The target is VapC, a bacterial ribonuclease of a family known as the toxins of toxin-antitoxin systems. The site is mostly helical, mixing hydrophobic side chains with asparagines, arginines and neighboring loop residues. The binder is a nanobody.

Target sequence: MTYLLDSNVCIRLINNSSLVVTNRLASLQPEDIVISTITLLELYYGAYRSIQLERNLAILQRFFSQFNIIHLDSAAAVIAGRLRAELAASGTPIGPYDVQIAAIAMANNLILVTHNTREFGRVNGLQIEDWEEES

Starting nanobody: EVQLVESGGGVVQPGGSLRLSCAASGFTLSDYFMSWVRQAPGKGPEWVSSILPLFNMKLYADSVKGRFTISRDNSKNTLYLQMNSLRPEDTALYYCARDSDNRDSDDYDVSSQGTLVTVSS

Predicted starting complex, target first:
């Protein structure tokens, strides 16, 4: 099984702010985890706005080097366009970055790891796991 | 109560070495993002090195890469900074700090008082 981590899960891991998430990751191999370039975008934006820029860049460079990085390719972009149209038509849109993350997961048969199950649960055909679910 | 107590500073000649220690009490050091920070006279705080629980990742400022090594001993609940090939510009007050568990904050939530490292001939 291959898991796609959303940005908030990555933050939890870096900060060690959720023991459940950290322990779940420890039970997996690095090749079982992928991180999208959308997450890179969001976390590097945070680092470039921070006071501790050098420290935060070093954190991200080292963290992302542990995992495979996956891109929004043409196949995922087609799915993202369809998902955006479907969600708009049903009056249940999700954020534009979330649409792209969902599309990457679907295009590559990945399980999205997120605590934002309310929004991502709106996406038909998306496999979701919530590692911060109450045990 | 959460406390950090550092030791190991002193005067050393250029090219010399020192090892700083930072003993933690009131929390398990290996559960937290831990850092070494230094403050040279007349300057603001400068991040030196960090160790993260995740994969035991070790990070260094460019100014110290290849010369300094961060480590910890979980059985002693103690953080270390091995400083080699010391230069006069490494002269500073060195302290250890626990990072906030809120990444949106750049603050350290507890720090030690600091130990002076002087590199001079």
């Amino acid at each position: 099984m291959t898991y796609l981590l959303d940005s908030n899960v990555c933050i939890r891991l870096i900060n060690n702010s959720s023991l459940v998430v950290t322990n779940r990751l420890a039970s997996l191999q690095p090749e079982d985890i992928v991180i999208s370039t959308i997450t890179l975008l969001e976390l590097y934006y945070g680092a470039y706005r921070s006071i501790q820029l050098e420290r935060n860049l070093a954190i991200l460079q080292r963290f992302f080097s542990q995992f495979n990085i996956i891109h929004l390719d043409s196949a995922a972009a087609v799915i993202a366009g369809r998902l955006r149209a479907e969600l708009a038509a049903s009056g249940t849109p999700i954020g534009p970055y979330d649409v792209q993350i969902a599309a990457i997961a679907m295009a590559n048969n990945l399980i999205l790891v997120t605590h934002n199950t309310r929004e991502f649960g709106r996406v038909n055909g998306l496999q979701i796991e919530d590692w911060e679910e109450e045990s | 109560e959460v406390q950090l107590v550092e030791s190991g500073g002193g005067v050393v000649q250029p090219g010399g070495s020192l090892r700083l220690s930072c003993a933690a009490s009131g929390f398990t050091l290996s559960d937290y993002f831990m850092s070494w920070v230094r403050q040279a006279p007349g300057k603001g705080p400068e991040w030196v090195s960090s160790i993260l629980p995740l994969f035991n990742m070790k990070l260094y400022a460019d100014s110290v890469k290849g010369r300094f090594t961060i480590s910890r001993d979980n059985s002693k609940n103690t953080l270390y900074l091995q400083m080699n090939s010391l230069r006069p510009e490494d002269t500073a007050l060195y302290y250890c700090a626990r990072d906030s568990d809120n990444r949106d904050s750049d603050d350290y939530d507890v720090s030690s008082q600091g130990t002076l490292v002087t590199v001079s001939s």

Residues are numbered sequentially along each chain, not by an antibody scheme. All structures and binding effects here come from calculation rather than experiment. Each design mutates the baseline, the best nanobody so far, beginning with the starting sequence.

## Design 1: positions 58 and 59

K58->Y with L59->W is predicted to impair binding severely. In the baseline, the backbone of K58 hydrogen-bonds to target R62, while L59 lies against target A58, I59 and R62. The variant cannot be placed reliably on the target. Tryptophan may be too bulky to lie against this helix, although the tyrosine could also be responsible.

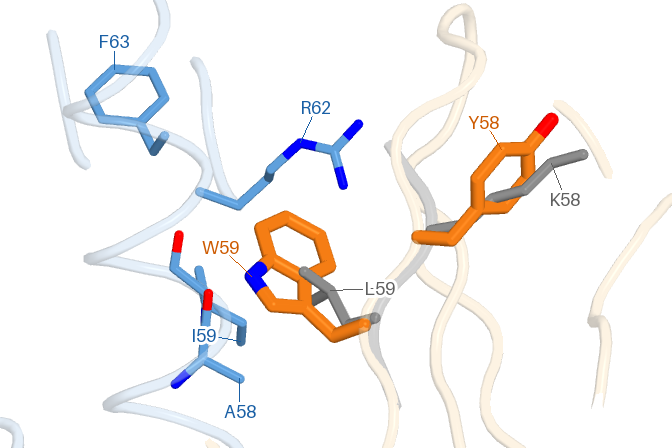
L59->W and K58->Y laid onto the earlier pose near target A58, I59, R62 and F63, with old side chains gray, new ones orange and target residues blue. In every panel, a dashed line is a polar contact in that particular model; the text goes by what most predictions agree on, which may be fewer bonds.

## Design 2: position 106

D106->G gives a poorer predicted binder. The aspartate forms a salt bridge with target R55, hydrogen-bonds to target N56 and the I51 backbone, and rests against target I51 and Q52. No dependable model of the variant complex emerges. Glycine probably gives up these interactions without offering any replacement, and may also loosen the loop.

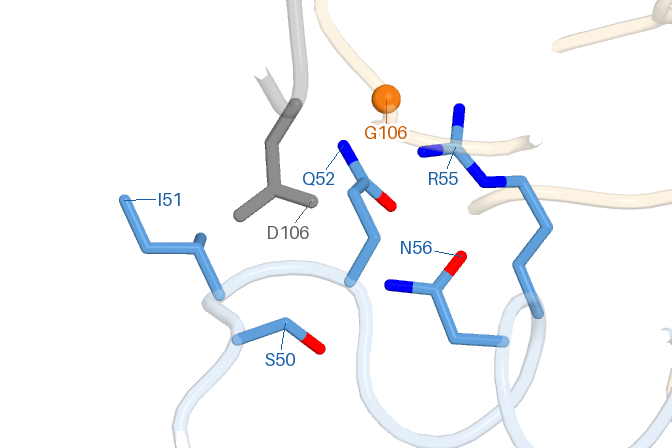
D106->G laid onto the earlier pose, beside target I51, Q52, R55 and N56.

## Design 3: positions 31 and 57

The calculation disfavors D31->T combined with M57->Q. Baseline D31 makes a backbone hydrogen bond to target N16, and M57 leans on target R62. Threonine could in principle keep a backbone bond, so exchanging nonpolar methionine for an amide is a plausible cause. With two mutations and an uncertain pose, that remains conjecture.

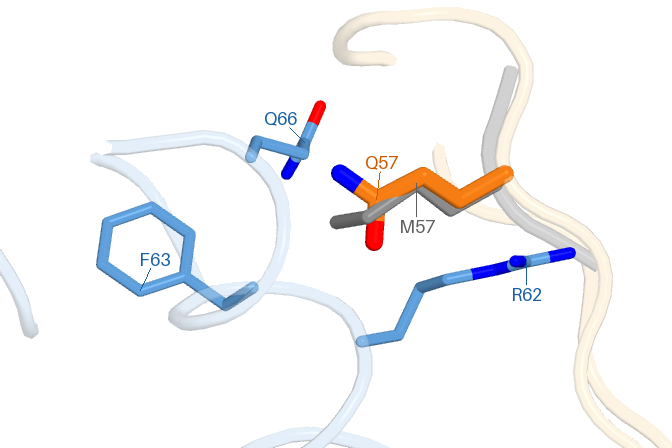
M57->Q beside target R62, F63 and Q66.

## Design 4: positions 55 and 108

Together, F55->M and Y108->Q are predicted to impair binding. The F55 ring sits against target L25, Q66 and F67, and Y108 hydrogen-bonds to target R55. The new contacts cannot be assigned with confidence. Flexible methionine may cover the largely hydrophobic patch less well than a ring, but the two effects cannot be separated. The starting nanobody remains the baseline.

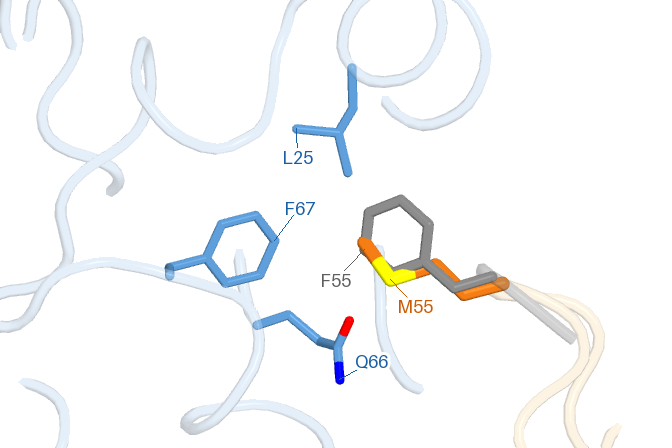
F55->M with target L25, Q66 and F67.

## Design 5: position 102

N102->L is predicted to improve binding greatly. The asparagine only grazes target N15, whereas leucine reaches target I14 and I59, and its backbone hydrogen-bonds to target N15 and N56. Covering the two isoleucines with a nonpolar side chain is the likely benefit.

Other contacts of this loop, CDR3, shift too. Binder D101 gains a backbone hydrogen bond to target R55, while binder D106 loses its hydrogen bonds to target I51 and N56 and its packing against Q52. This design becomes the baseline.

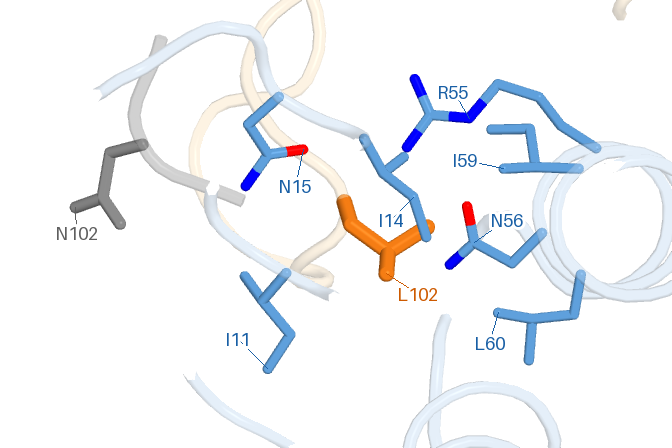
N102->L near target I14, N15, N56 and I59, with the old binder laid onto the new pose.

## Design 6: positions 54 and 104

L54->V with D104->N is favored by the calculation. Valine keeps the leucine's contacts with target L13 and F63 and adds I14. Binder D104 only skims target S50 and I51, and N104 has no lasting partner. Elsewhere, binder F55 gains contact with target F63, binder R103 with target I11, and binder S105 hydrogen-bonds to target S50. A closer hydrophobic fit or the removal of a charge could account for the gain. Both mutations are carried forward.

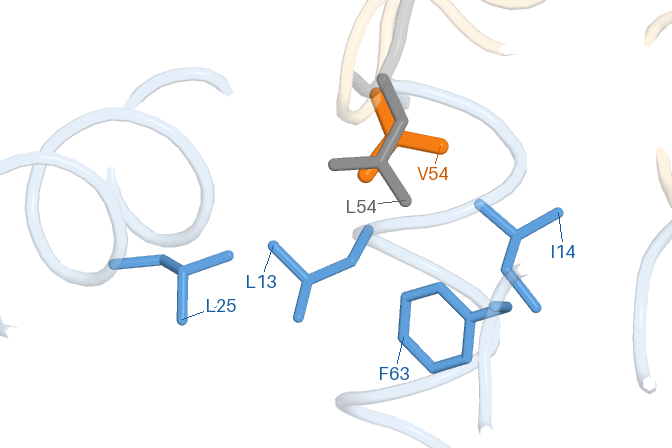
L54->V among target L13, I14, L25 and F63.

## Design 7: position 101

D101->F yields a better predicted binder. Aspartate offers a hydrogen bond to target N15. Phenylalanine bonds to that residue through its backbone and sets its ring among target I11, I14, N56, I59 and L60, a mostly aliphatic pocket that should suit it better than a carboxylate.

Binder L102 gives up its packing against target I14 and N56 and its bond to N15, settling against target G46 and A47. Binder S100 gains a backbone hydrogen bond to target R55. F101 joins the baseline.

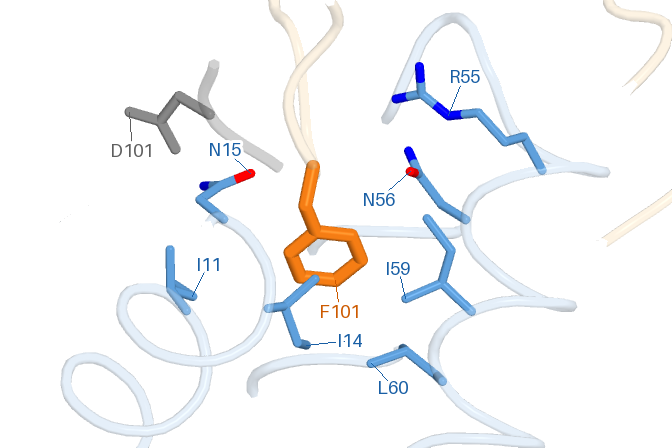
D101->F among target I11, I14, N15, N56, I59 and L60, with the old binder laid onto the new pose.

## Design 8: position 101 again

F101->L leaves predicted binding about the same. Leucine retains the backbone bond to target N15 and all the pocket contacts except I11. Binder W47, L52 and D99 gain packing against target A58, I14 and R55, respectively. The pocket appears to need hydrophobic bulk more than aromaticity. The baseline keeps F101.

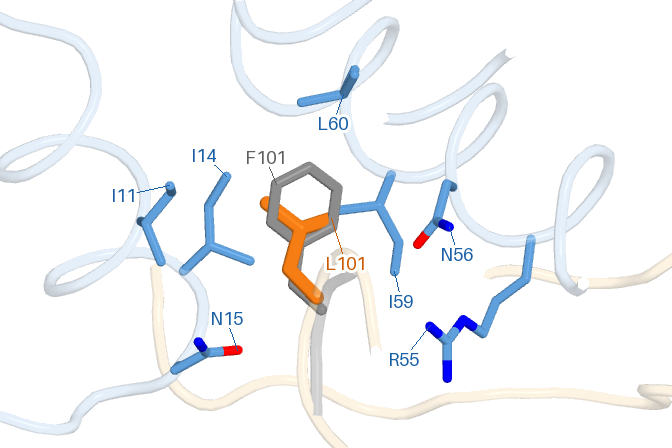
F101->L with target I11, I14, N56, I59 and L60.

## Design 9: positions 53 and 103

The calculation is indifferent to P53->L paired with R103->A. Leucine touches target N16 just as proline does. Alanine removes a positive charge close to target R55 and scarcely reaches that residue, while binder W47 gains contact with target A58. Relieving the repulsion might be expected to help, and the contacts do not explain why no gain appears. Neither mutation is kept.

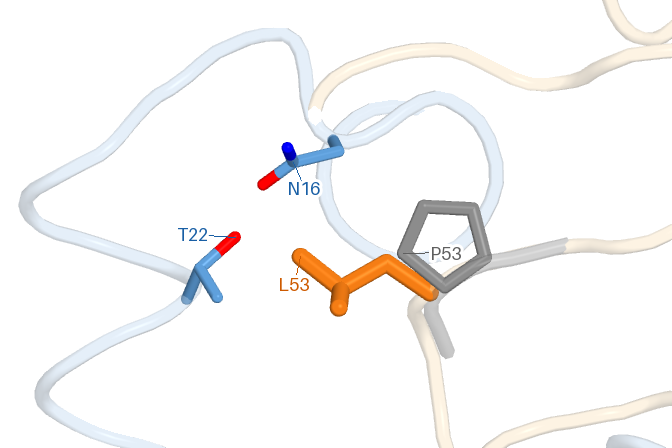
P53->L beside target N16 and T22.

## Design 10: positions 106 and 109

D106->W with D109->E is predicted to improve binding. By now D106 has lost the polar network it had in design 2 and merely brushes target I51. Tryptophan lies against both target I51 and Q52, while neither acid at binder position 109 makes a persistent contact. Binder L102 regains packing and a backbone hydrogen bond with target N56, and binder Y108 bonds to target Q52.

The broad indole covering this target loop is the likelier contributor, though it is not tested alone. Both mutations enter the baseline.

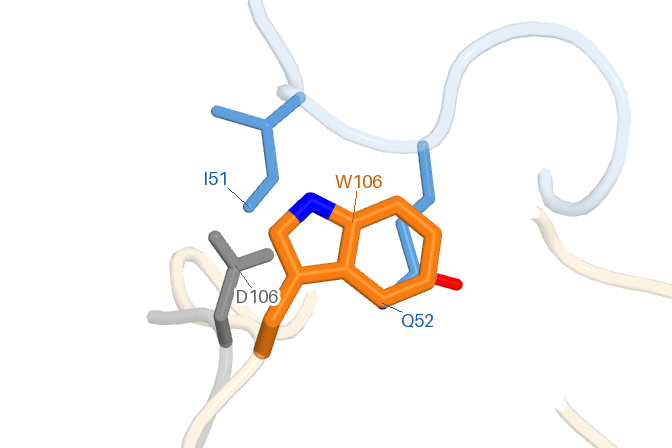
D106->W next to target I51 and Q52.

## Design 11: positions 100 and 102

S100->Y plus L102->F makes a comparable predicted binder. Tyrosine preserves the backbone bond to target R55 and adds contact with target N15. Phenylalanine keeps the leucine's contacts with target G46, A47 and N56 and extends to I11 and L43, but loses the backbone bond to N56. The added packing and the lost bond may offset each other. The baseline is unchanged.

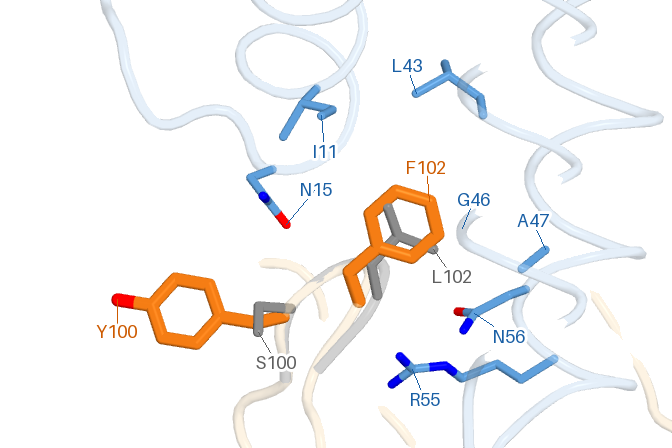
L102->F and S100->Y with target I11, N15, L43, G46, A47, R55 and N56.

## Design 12: positions 54 and 101

V54->Y with F101->K is strongly disfavored by the calculation. Baseline V54 meets target L13, I14 and F63, and F101 fills the pocket lined by target I11, I14, I59 and L60. The variant has no trustworthy pose. Lysine would bring a charge into nonpolar surroundings, and tyrosine may crowd the valine's space. Either could explain the loss, and neither is retained.

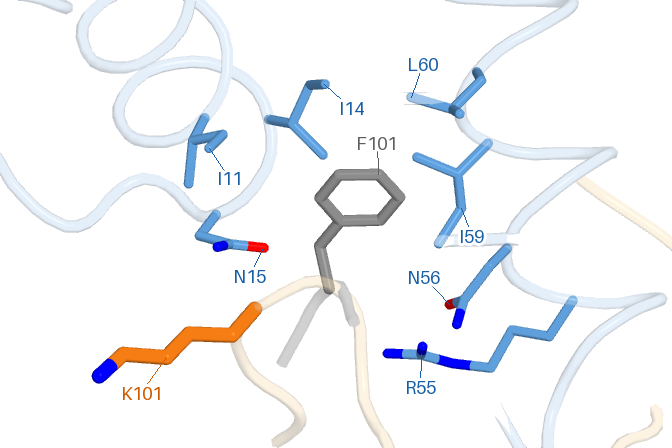
F101->K with target I11, I14, N56, I59 and L60.

## Design 13: position 54

V54->I has little effect on predicted binding. Isoleucine touches the same target residues as valine: L13, I14 and F63. Both side chains are nonpolar and beta-branched, and the extra carbon seems to fit without adding anything useful. Valine stays.

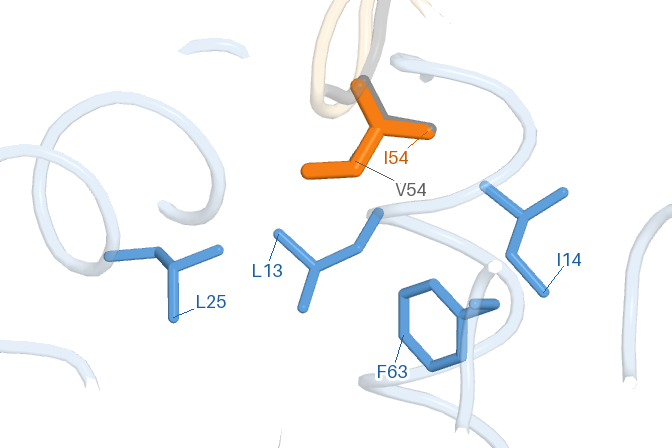
V54->I among target L13, I14, L25 and F63.

## Design 14: position 100

S100->D is neither favored nor disfavored. Both residues hydrogen-bond to target R55 through the backbone, as tyrosine does in design 11, which probably explains this position's tolerance. Binder R103 is no longer close to target R55, with no evident benefit. Serine is retained.

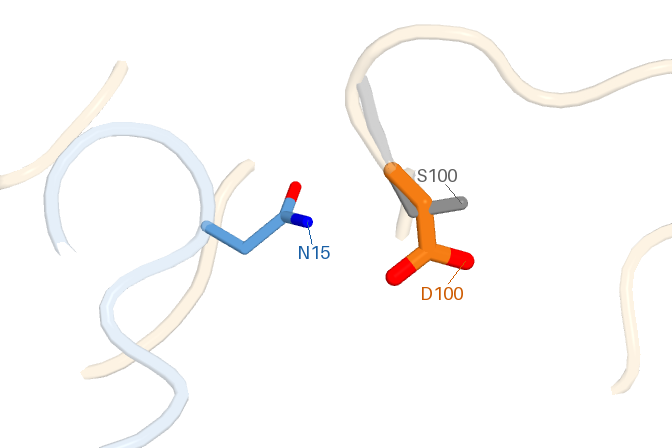
S100->D near target N15.

## Design 15: position 103

With R103->Q, predicted binding is essentially unchanged. Glutamine removes the like-charge pairing with target R55 and only lightly touches target Q52 and R55. Binder N104 gains a hydrogen bond to the target I51 backbone, and binder S105 a backbone bond to target Q52, while binder L102 loses target A47. As in design 9, the repulsion seems to cost little. The baseline stands.

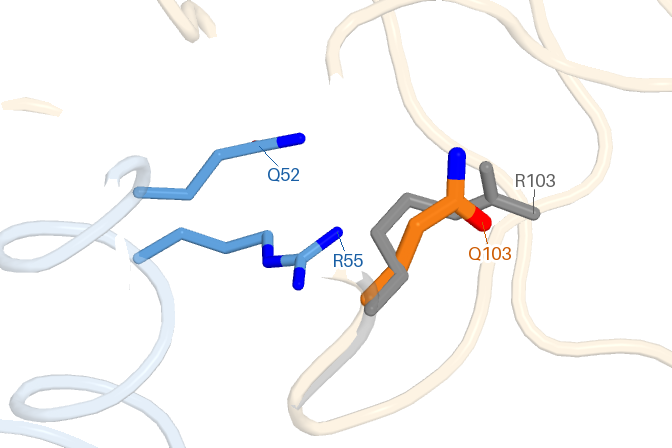
R103->Q beside target Q52 and R55.

## Design 16: positions 54 and 108

V54->E with Y108->T produces a far poorer predicted binder. Glutamate trades the valine's packing against target L13, I14 and F63 for a hydrogen bond to target T22. Threonine loses the tyrosine's bond to target Q52 and finds no stable substitute. The new bond probably cannot repay the lost hydrophobic contact, though both mutations may contribute. Neither is carried forward.

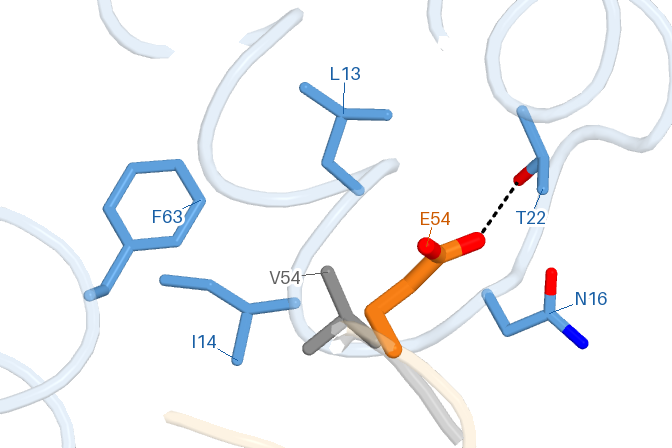
V54->E with target L13, I14, N16, T22 and F63.

## Design 17: position 102 again

L102->F alone is predicted to bind about as well as the baseline. The ring keeps target G46 and A47 and adds I11 and L43, but gives up both packing and the backbone bond at target N56. Binder R103 also ceases to lie near target R55. As in design 11, the larger residue appears to exchange one set of contacts for another of similar worth. Leucine stays.

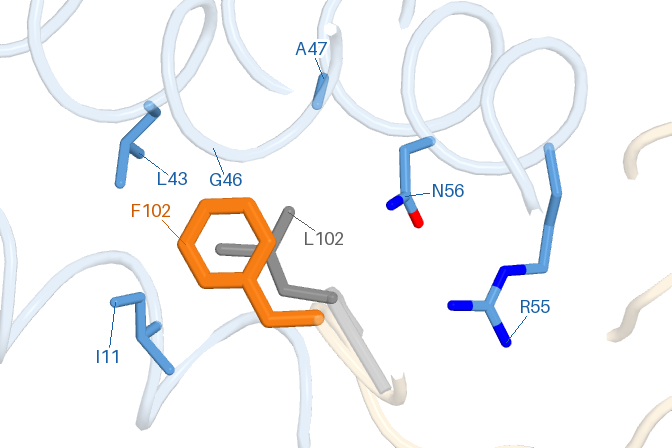
L102->F with target I11, L43, G46, A47 and N56.

## What the target asks of a binder

The best design overall is design 10, which carries L54->V, D101->F, N102->L, D104->N, D106->W and D109->E. It is a far better predicted binder than the start, and its interface is modelled with confidence.

Final nanobody: EVQLVESGGGVVQPGGSLRLSCAASGFTLSDYFMSWVRQAPGKGPEWVSSILPVFNMKLYADSVKGRFTISRDNSKNTLYLQMNSLRPEDTALYYCARDSFLRNSWDYEVSSQGTLVTVSS

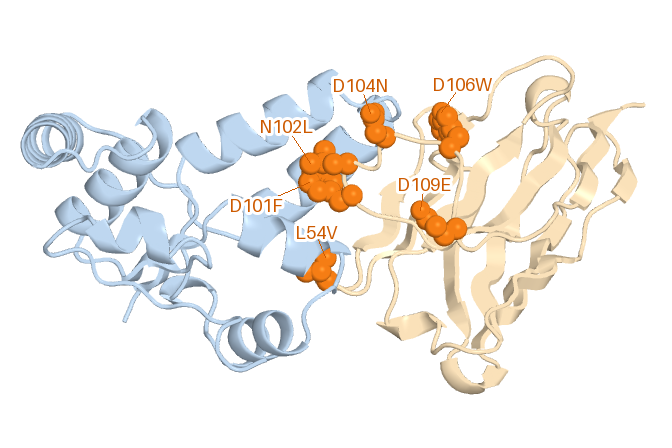
The whole final complex, with the target pale blue, the binder pale orange and the side chains that differ from the start as orange spheres.

The predictions most clearly favor hydrophobic residues at binder positions 101 and 102, each supported by a single mutation. Phenylalanine or leucine serves at either: 101 fills the pocket around target I14, I59 and L60, and 102 covers target G46 and A47. Valine or isoleucine at binder position 54 suits target L13, I14 and F63.

Paired mutations give more tentative support to binder W106 against target I51 and Q52, and to keeping binder F55, M57, L59 and Y108. Around this core, binder D99 holds a salt bridge to target R55, and binder F33 and W47 rest on the same helix, though none of these three is varied. Binder positions 53, 100 and 103 tolerate the substitutions tried.

The calculations argue against charge at binder positions 54 and 101 and against large aromatic residues at 54 and 59, although each of these appears only alongside another mutation. They also disfavor stripping away a side chain that holds a polar network, as binder D106 does at the start. Once the loop's contacts shift, the same position can accept quite different chemistry.